# Mutating a nanobody against adenylate kinase

The target is adenylate kinase from Actinomycetes: MALSLVVPIFGPPAAGKTTLTLRLGSASGRRVFRLREHVSKEVLAATATSSEQLGWIDEFTVAEALRSYFKAAHDDPDVHTVLLDNFPGSANQVDQLLTTLWMLTPTPHIEAIEVVTDVRTLKQRARNRKVCHRCERDPISDPRLPAIPSSDDPWQCAHCGSLLHPRRGDSPRLLKARMQRYHHTAAGIRAGFTDSGITVTQLDTTNTIDGAAELLAPLLISRSRSL

The starting binder is a nanobody: QVQLVESGGGSVQAGGSLRLSCAASGVLSGVVIMGWFRQAPGKQREFVAAIRTSDGKTYYADSVKGRFTITRDNAKNTMYLQMDSLKPEDTAVYYCNAKKLASPGGFEDYWGQGTQVTVSS

Computed backbone of the complex, before any changes:
Amino acid sequence: MALSLVVPIFGPPAAGKTTLTLRLGSASGRRVFRLREHVSKEVLAATATSSEQLGWIDEFTVAEALRSYFKAAHDDPDVHTVLLDNFPGSANQVDQLLTTLWMLTPTPHIEAIEVVTDVRTLKQRARNRKVCHRCERDPISDPRLPAIPSSDDPWQCAHCGSLLHPRRGDSPRLLKARMQRYHHTAAGIRAGFTDSGITVTQLDTTNTIDGAAELLAPLLISRSRSL
Amino acid sequence: QVQLVESGGGSVQAGGSLRLSCAASGVLSGVVIMGWFRQAPGKQREFVAAIRTSDGKTYYADSVKGRFTITRDNAKNTMYLQMDSLKPEDTAVYYCNAKKLASPGGFEDYWGQGTQVTVSS
Repeated sequence: MALSLVVPIFGPPAAGKTTLTLRLGSASGRRVFRLREHVSKEVLAATATSSEQLGWIDEFTVAEALRSYFKAAHDDPDVHTVLLDNFPGSANQVDQLLTTLWMLTPTPHIEAIEVVTDVRTLKQRARNRKVCHRCERDPISDPRLPAIPSSDDPWQCAHCGSLLHPRRGDSPRLLKARMQRYHHTAAGIRAGFTDSGITVTQLDTTNTIDGAAELLAPLLISRSRSL
Repeated sequence: QVQLVESGGGSVQAGGSLRLSCAASGVLSGVVIMGWFRQAPGKQREFVAAIRTSDGKTYYADSVKGRFTITRDNAKNTMYLQMDSLKPEDTAVYYCNAKKLASPGGFEDYWGQGTQVTVSS
């Protein structure tokens, strides 16, 4: 089976993009691309999230990560779908993604998803989001994946029992800066896709992330089979 | 329906130059990108260069950057690949490719028959 579907998922911080990709990406033949997982520890340290760069990774590094990842995915017969978690983050990254995918033959279908969520819900989710340092061994001790708390103790990981922590990038100051970056870049991302004949589907996660995943799942099945 | 016809292939010595042409005809509305792929004997087809039809932005494989130049003449619906400083490893059949939007986010690939490029040392 060849890589046939690529699903970029972008949106404001704390909108539930990682939760969405974790749920949808567990199905057979699906993979999730997270840029930070394909970048060296040295680059991650140099672009620390607490800095004015807000974790921004330079364009040369992004291009290499995409090229290497999608070559491997294209060559893997067990992969038919790739979901990109929180990528692209700018118009330039749209161009980098499309360039990478257009180098593949046959060209996979591209389903661009913009997650939309009201601001009150974003702030509530950021305030409540916790991470597990044991389940996610981040190279610079800045885990990003949402942990599920135990029903008995909201600060205990339901999976491994370890103490949970707030996610570093969800502090009020960093969240505001990340929201401002998204607001500044979002129109360029949409235009980058639409100028290339790719519709951007808006997916509302305000009510629940699980409900949004249920809405998206049939589309992913349909697109992966229509090829 | 898109039809692609390549020309301009041939044999040259290392360090020489060739210019490939790809004439496109048929229903060209919806073609978003045109480009060149190549296939050497015993190897998989690989990307060489592409040009986006909307704004003329170009893209190159690392192995050809600085040596190859892709251009397009919109009036003639013809794409060109200028190949300079040719190396024996550039020896391949070169295929013209067009990617036409068939549905939102869905692309159809169209191919020419290919033209042989042989670079002698």

Numbering runs sequentially along each chain, without an antibody scheme. Every structure and effect on binding here comes from computational prediction, not measurement.

The target site includes a helix bearing Asp95, Thr99, Trp102 and Met103, the following loop from Leu104 to Ile110, and a nearby stretch from Ser196 to Thr199. The nanobody's CDR1, CDR2 and framework face the helix, while CDR3 reaches across all three parts.

Each mutant is compared with the reference, the best design so far. Residues belong to the binder unless assigned to the target.

## K99N+D109I

What happens when two CDR3 charges give way to asparagine and isoleucine? K99N+D109I is predicted to be strongly deleterious. In the reference, Lys99 lies against target Trp102, and both Lys99 and Asp109 hydrogen-bond to target Thr107. The mutant has no reliable pose, so lost anchoring is only a plausible explanation.

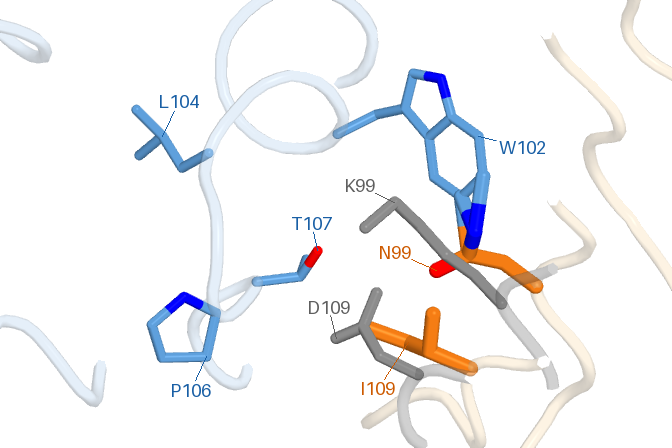
K99N+D109I near target Trp102 and Thr107, with old side chains gray, new ones orange and target residues blue. Each close-up shows one of several predicted models, with close polar atoms joined by dashes; the text follows the consensus of the predictions, so the two can differ.

## L101H

Does a polar ring suit this CDR3 position? L101H is predicted to be neutral, and leucine stays. Like Leu101, His101 rests against target Gly197, and it adds a hydrogen bond to that residue's backbone. The cost of stripping water from histidine may offset the new bond.

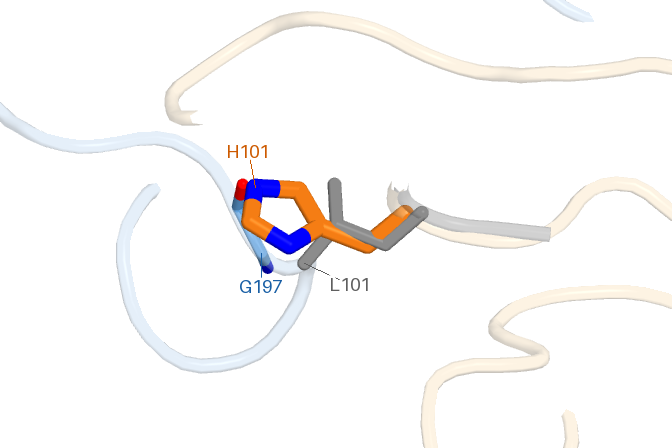
L101H beside target Gly197.

## K99A+P104W

Can CDR3 shrink one side chain and enlarge another? The prediction for K99A+P104W is strongly deleterious. Alanine cannot reproduce Lys99's reach to target Trp102 and Thr107, while tryptophan replaces a proline that only grazes target Gly197 and Thr199. No dependable complex emerges. Losing Lys99 is again a suspect, though proline may also shape the loop.

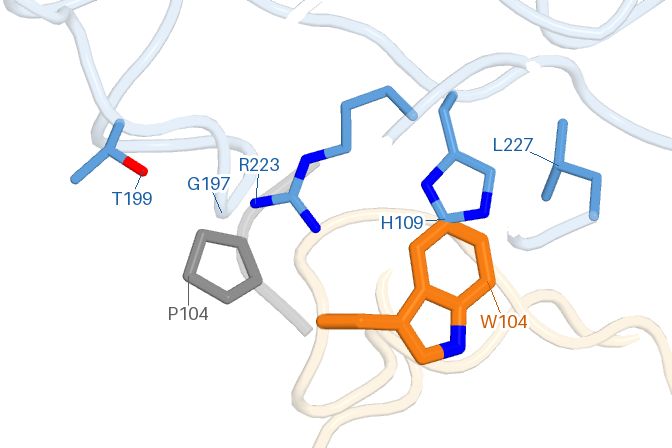
P104W laid onto the reference pose, near target His109, Gly197 and Thr199.

## K57H+F107M

How do histidine in CDR2 and methionine in CDR3 fare? K57H+F107M is predicted to be deleterious. Lys57's salt bridge to target Asp95 disappears, and His57 finds no lasting partner. Phe107 sits against target Thr107 and Ile198, whereas Met107 only brushes target Trp102 and Ser196. The ring probably fills this space better, but the mutations are not tested separately.

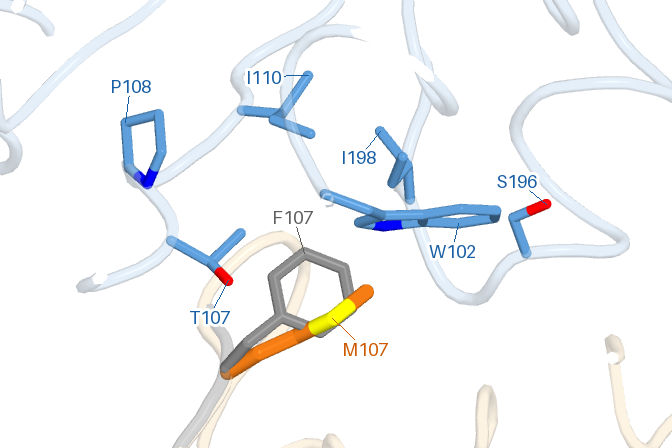
F107M among target Trp102, Thr107, Ser196 and Ile198.

## Y59L

What if a CDR2 tyrosine becomes leucine? Y59L is predicted to be beneficial and becomes the reference. Tyr59 contacts target Thr99, while Leu59 reaches target Met103 as well. Elsewhere, Val32 and Phe107 gain contact with target Trp102, and Lys99 hydrogen-bonds to the backbone of target Leu104. The smaller, nonpolar side chain may let the binder settle closer to the helix.

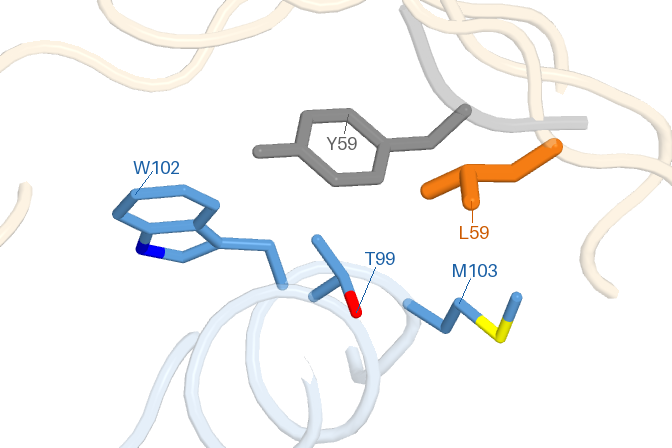
Y59L beside target Thr99, Trp102 and Met103.

## R52K

Does the kind of positive charge matter here in CDR2? R52K is predicted to be neutral and is not kept. Either side chain forms a salt bridge with target Asp95, which may explain the tie. Phe107 loses contact with target Ile110 at no evident cost.

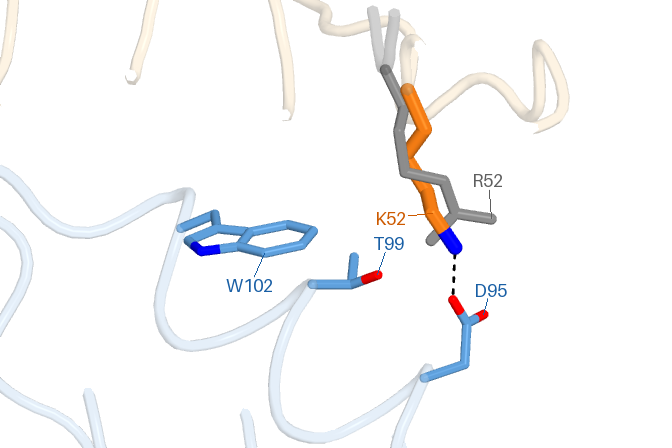
R52K near target Asp95, Thr99 and Trp102.

## G105E+F107W

What do two larger side chains do in CDR3? G105E+F107W is predicted to be strongly deleterious. The backbone of Gly105 hydrogen-bonds to target His109 and to the backbones of target Ile110 and Gly197, while Phe107 nestles among target Trp102, Thr107, Ile110 and Ile198. The mutant cannot be placed confidently, but either mutation could crowd this close fit.

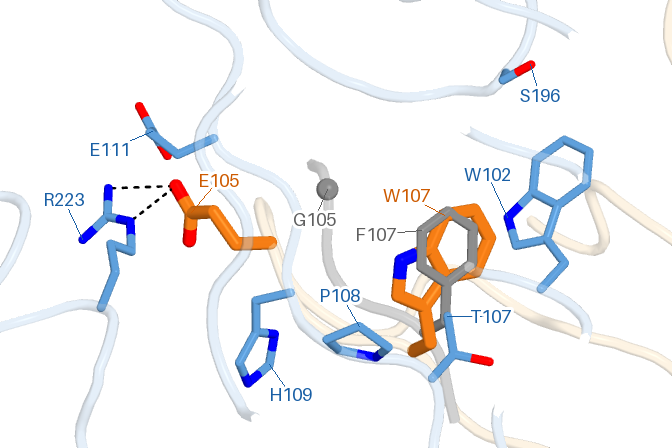
G105E+F107W near target Trp102, Thr107, His109 and Glu111.

## P104L+F107G

What if CDR3 trades proline for leucine and phenylalanine for glycine? A strongly deleterious effect is predicted for P104L+F107G. Pro104 only skims the target, but glycine removes all of Phe107's side-chain packing. Both mutations could also loosen the loop. With the pose uncertain, neither can be singled out.

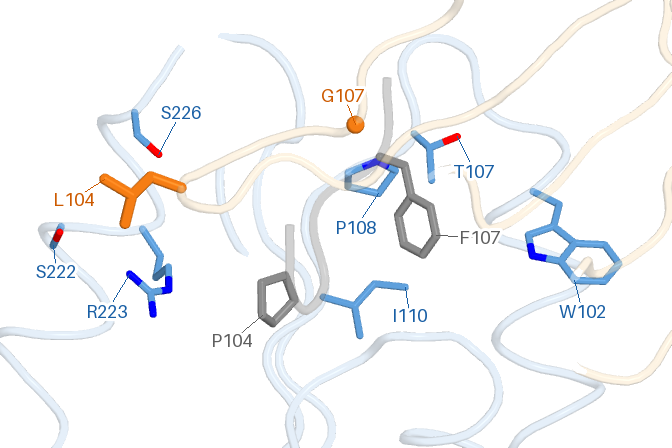
P104L+F107G near target Trp102, Thr107, Ile110 and Arg223.

## R52I+G106S

How does isoleucine in CDR2 combine with serine in CDR3? R52I+G106S is predicted to be beneficial, and both mutations carry forward. Ile52 exchanges the salt bridge to target Asp95 for packing against target Trp102. Ser106 hydrogen-bonds to target His109, which Gly106 hardly reaches.

The gain comes despite the loss of Lys57's salt bridge, Phe107's contact with target Ile110 and Asp109's bond to the backbone of target Thr107. Covering the tryptophan may be worth more than pairing exposed charges, although serine could contribute.

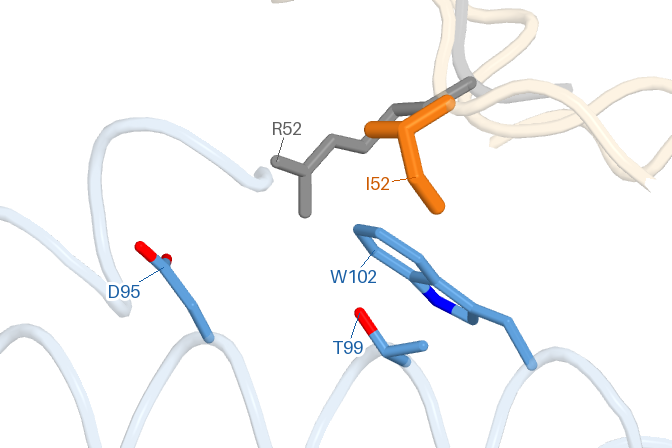
R52I near target Asp95, Thr99 and Trp102.

## G105V+F107L

Do branched, nonpolar side chains suit these CDR3 positions? G105V+F107L is predicted to be strongly deleterious. No trustworthy pose remains to inspect. Valine may obstruct the backbone pairing that Gly105 allows, and leucine may fit poorly where the flat Phe107 ring meets target Trp102, Thr107 and Ile198.

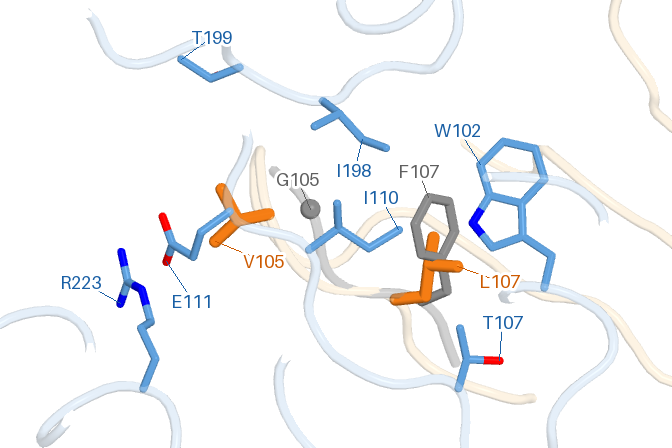
G105V+F107L among target Trp102, Thr107, Ile110 and Ile198.

## S103K+D109N

What follows from making CDR3 more positive? For S103K+D109N, the predicted effect is strongly deleterious. Ser103 only grazes target Gly197, and Asp109 now just skirts target Thr105 to Thr107. These light contacts do not explain the result, and the mutant's placement is unresolved.

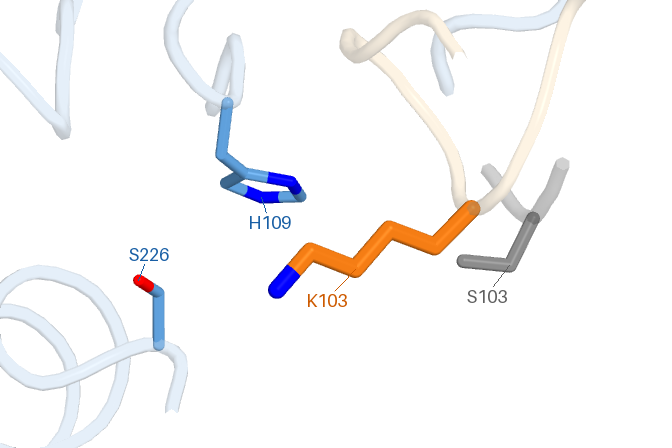
S103K laid onto the reference pose, near target His109 and Ser226.

## S103R

What about a positive charge at CDR3 position 103 alone? S103R is predicted to be neutral, so serine remains. Arginine, like serine, makes only glancing contact with target Gly197. This tolerance casts suspicion on D109N in the previous mutant, though arginine and lysine are not identical.

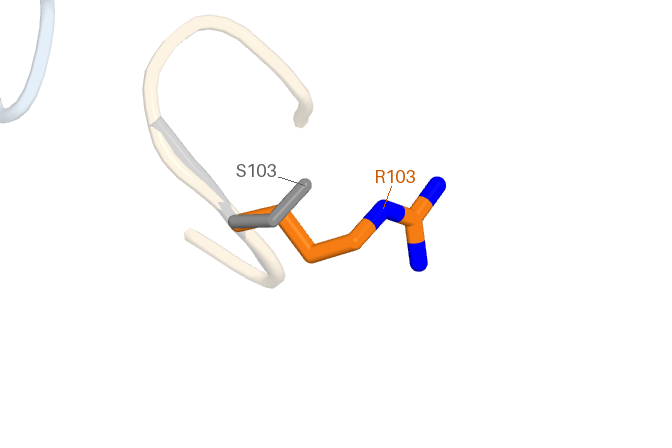
S103R, with no target residue close enough to draw.

## I33M+K57R

How do methionine in CDR1 and arginine in CDR2 fare? I33M+K57R is predicted to be beneficial and becomes the reference. Met33 lies against target Trp102, as Ile33 does. Arg57 lightly touches target Asp95 and Thr99, where Lys57 has no stable contact.

Lys99 gains a hydrogen bond to the backbone of target Trp102, while framework Lys65 approaches target Arg67, a potentially repulsive pairing. Flexible methionine may fit the tryptophan better, but the credit cannot be divided.

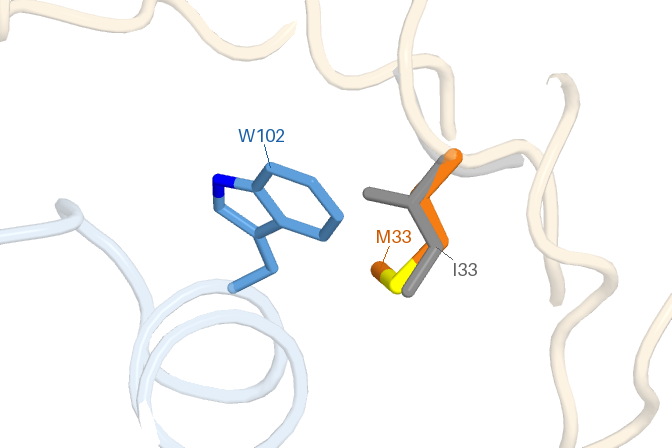
I33M beside target Trp102.

## K99R+G105S

What do two modest enlargements do in CDR3? K99R+G105S is predicted to be deleterious. Arg99 retains Lys99's contacts with target Trp102, Leu104 and Thr107. Ser105 keeps glycine's backbone bonds, adds hydrogen bonds to target Ile110 and Thr199, and meets target Ile198. These contacts do not account for the decline, which might reflect strain or the cost of burying polar groups.

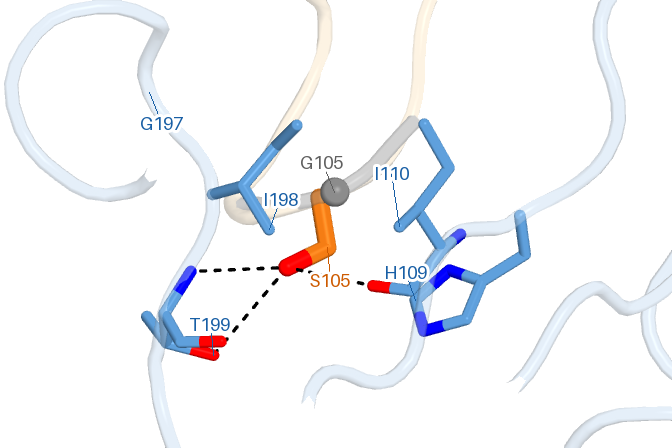
G105S among target His109, Ile110, Gly197, Ile198 and Thr199.

## S106A

Does this CDR3 hydroxyl matter? S106A is predicted to be neutral, leaving the reference unchanged. The hydrogen bond to target His109 gives way to a faint contact, and Lys65 moves away from target Arg67. The bond seems dispensable, hinting that R52I drives the earlier gain, although simply replacing Gly106 might also help.

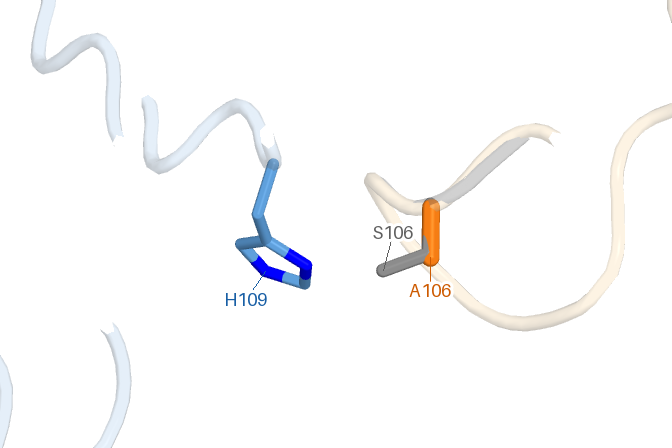
S106A beside target His109.

## S103D+D109I

What if CDR3 gains an aspartate at one position and loses one at another? S103D+D109I is predicted to be strongly deleterious. Asp103 loses serine's light touch on target Gly197. Ile109 now presses against target Pro106 and Met33 reaches target Met103, but Lys99 stops packing against target Trp102. Asp109 may help position Lys99, which would fit every mutant that replaces it, though none changes it alone.

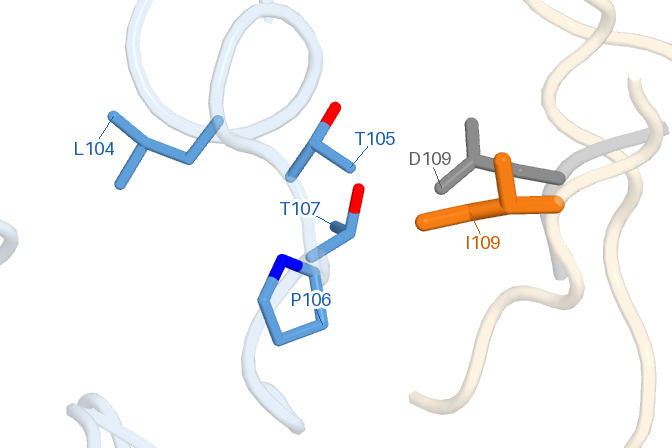
D109I near target Leu104, Thr105, Pro106 and Thr107.

## The resulting design

The best design carries I33M+R52I+K57R+Y59L+G106S. Its interface is confidently modelled and is predicted to be far better than the starting one.

Its sequence is: QVQLVESGGGSVQAGGSLRLSCAASGVLSGVVMMGWFRQAPGKQREFVAAIITSDGRTLYADSVKGRFTITRDNAKNTMYLQMDSLKPEDTAVYYCNAKKLASPGSFEDYWGQGTQVTVSS

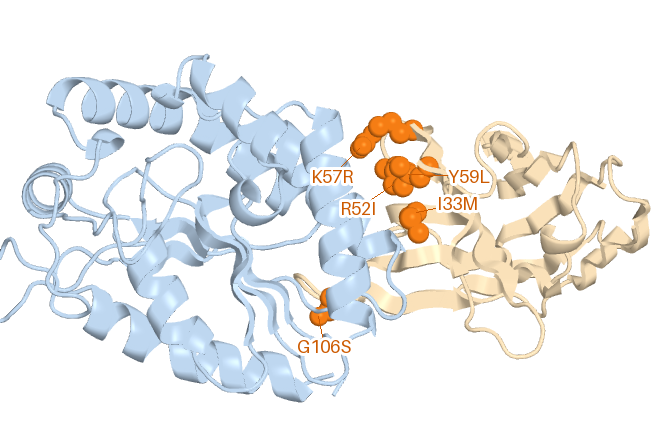
The final complex, with the target pale blue, the binder pale orange and mutated side chains as orange spheres.

## What this target wants

The predictions favor nonpolar cover over target Thr99, Trp102 and Met103, supplied by Val32, Met33, Ile52 and Leu59. Of these, only Leu59 has a benefit shown in isolation. Framework aromatics extend the patch, with Phe47 on target Met103, and Phe37 and Trp111 on target Thr105. Salt bridges to target Asp95 appear optional.

In CDR3, the predictions favor lysine at 99 for packing and hydrogen bonding, glycine at 105 for close backbone pairing, phenylalanine at 107 for aromatic packing, and aspartate at 109, perhaps as support. These preferences all rest on paired mutations. Positions 101, 103 and 106 tolerate the single mutations tried.

The predictions argue against enlarging Gly105, replacing Lys99, Phe107 or Asp109, and assuming that an extra hydrogen bond makes a better design.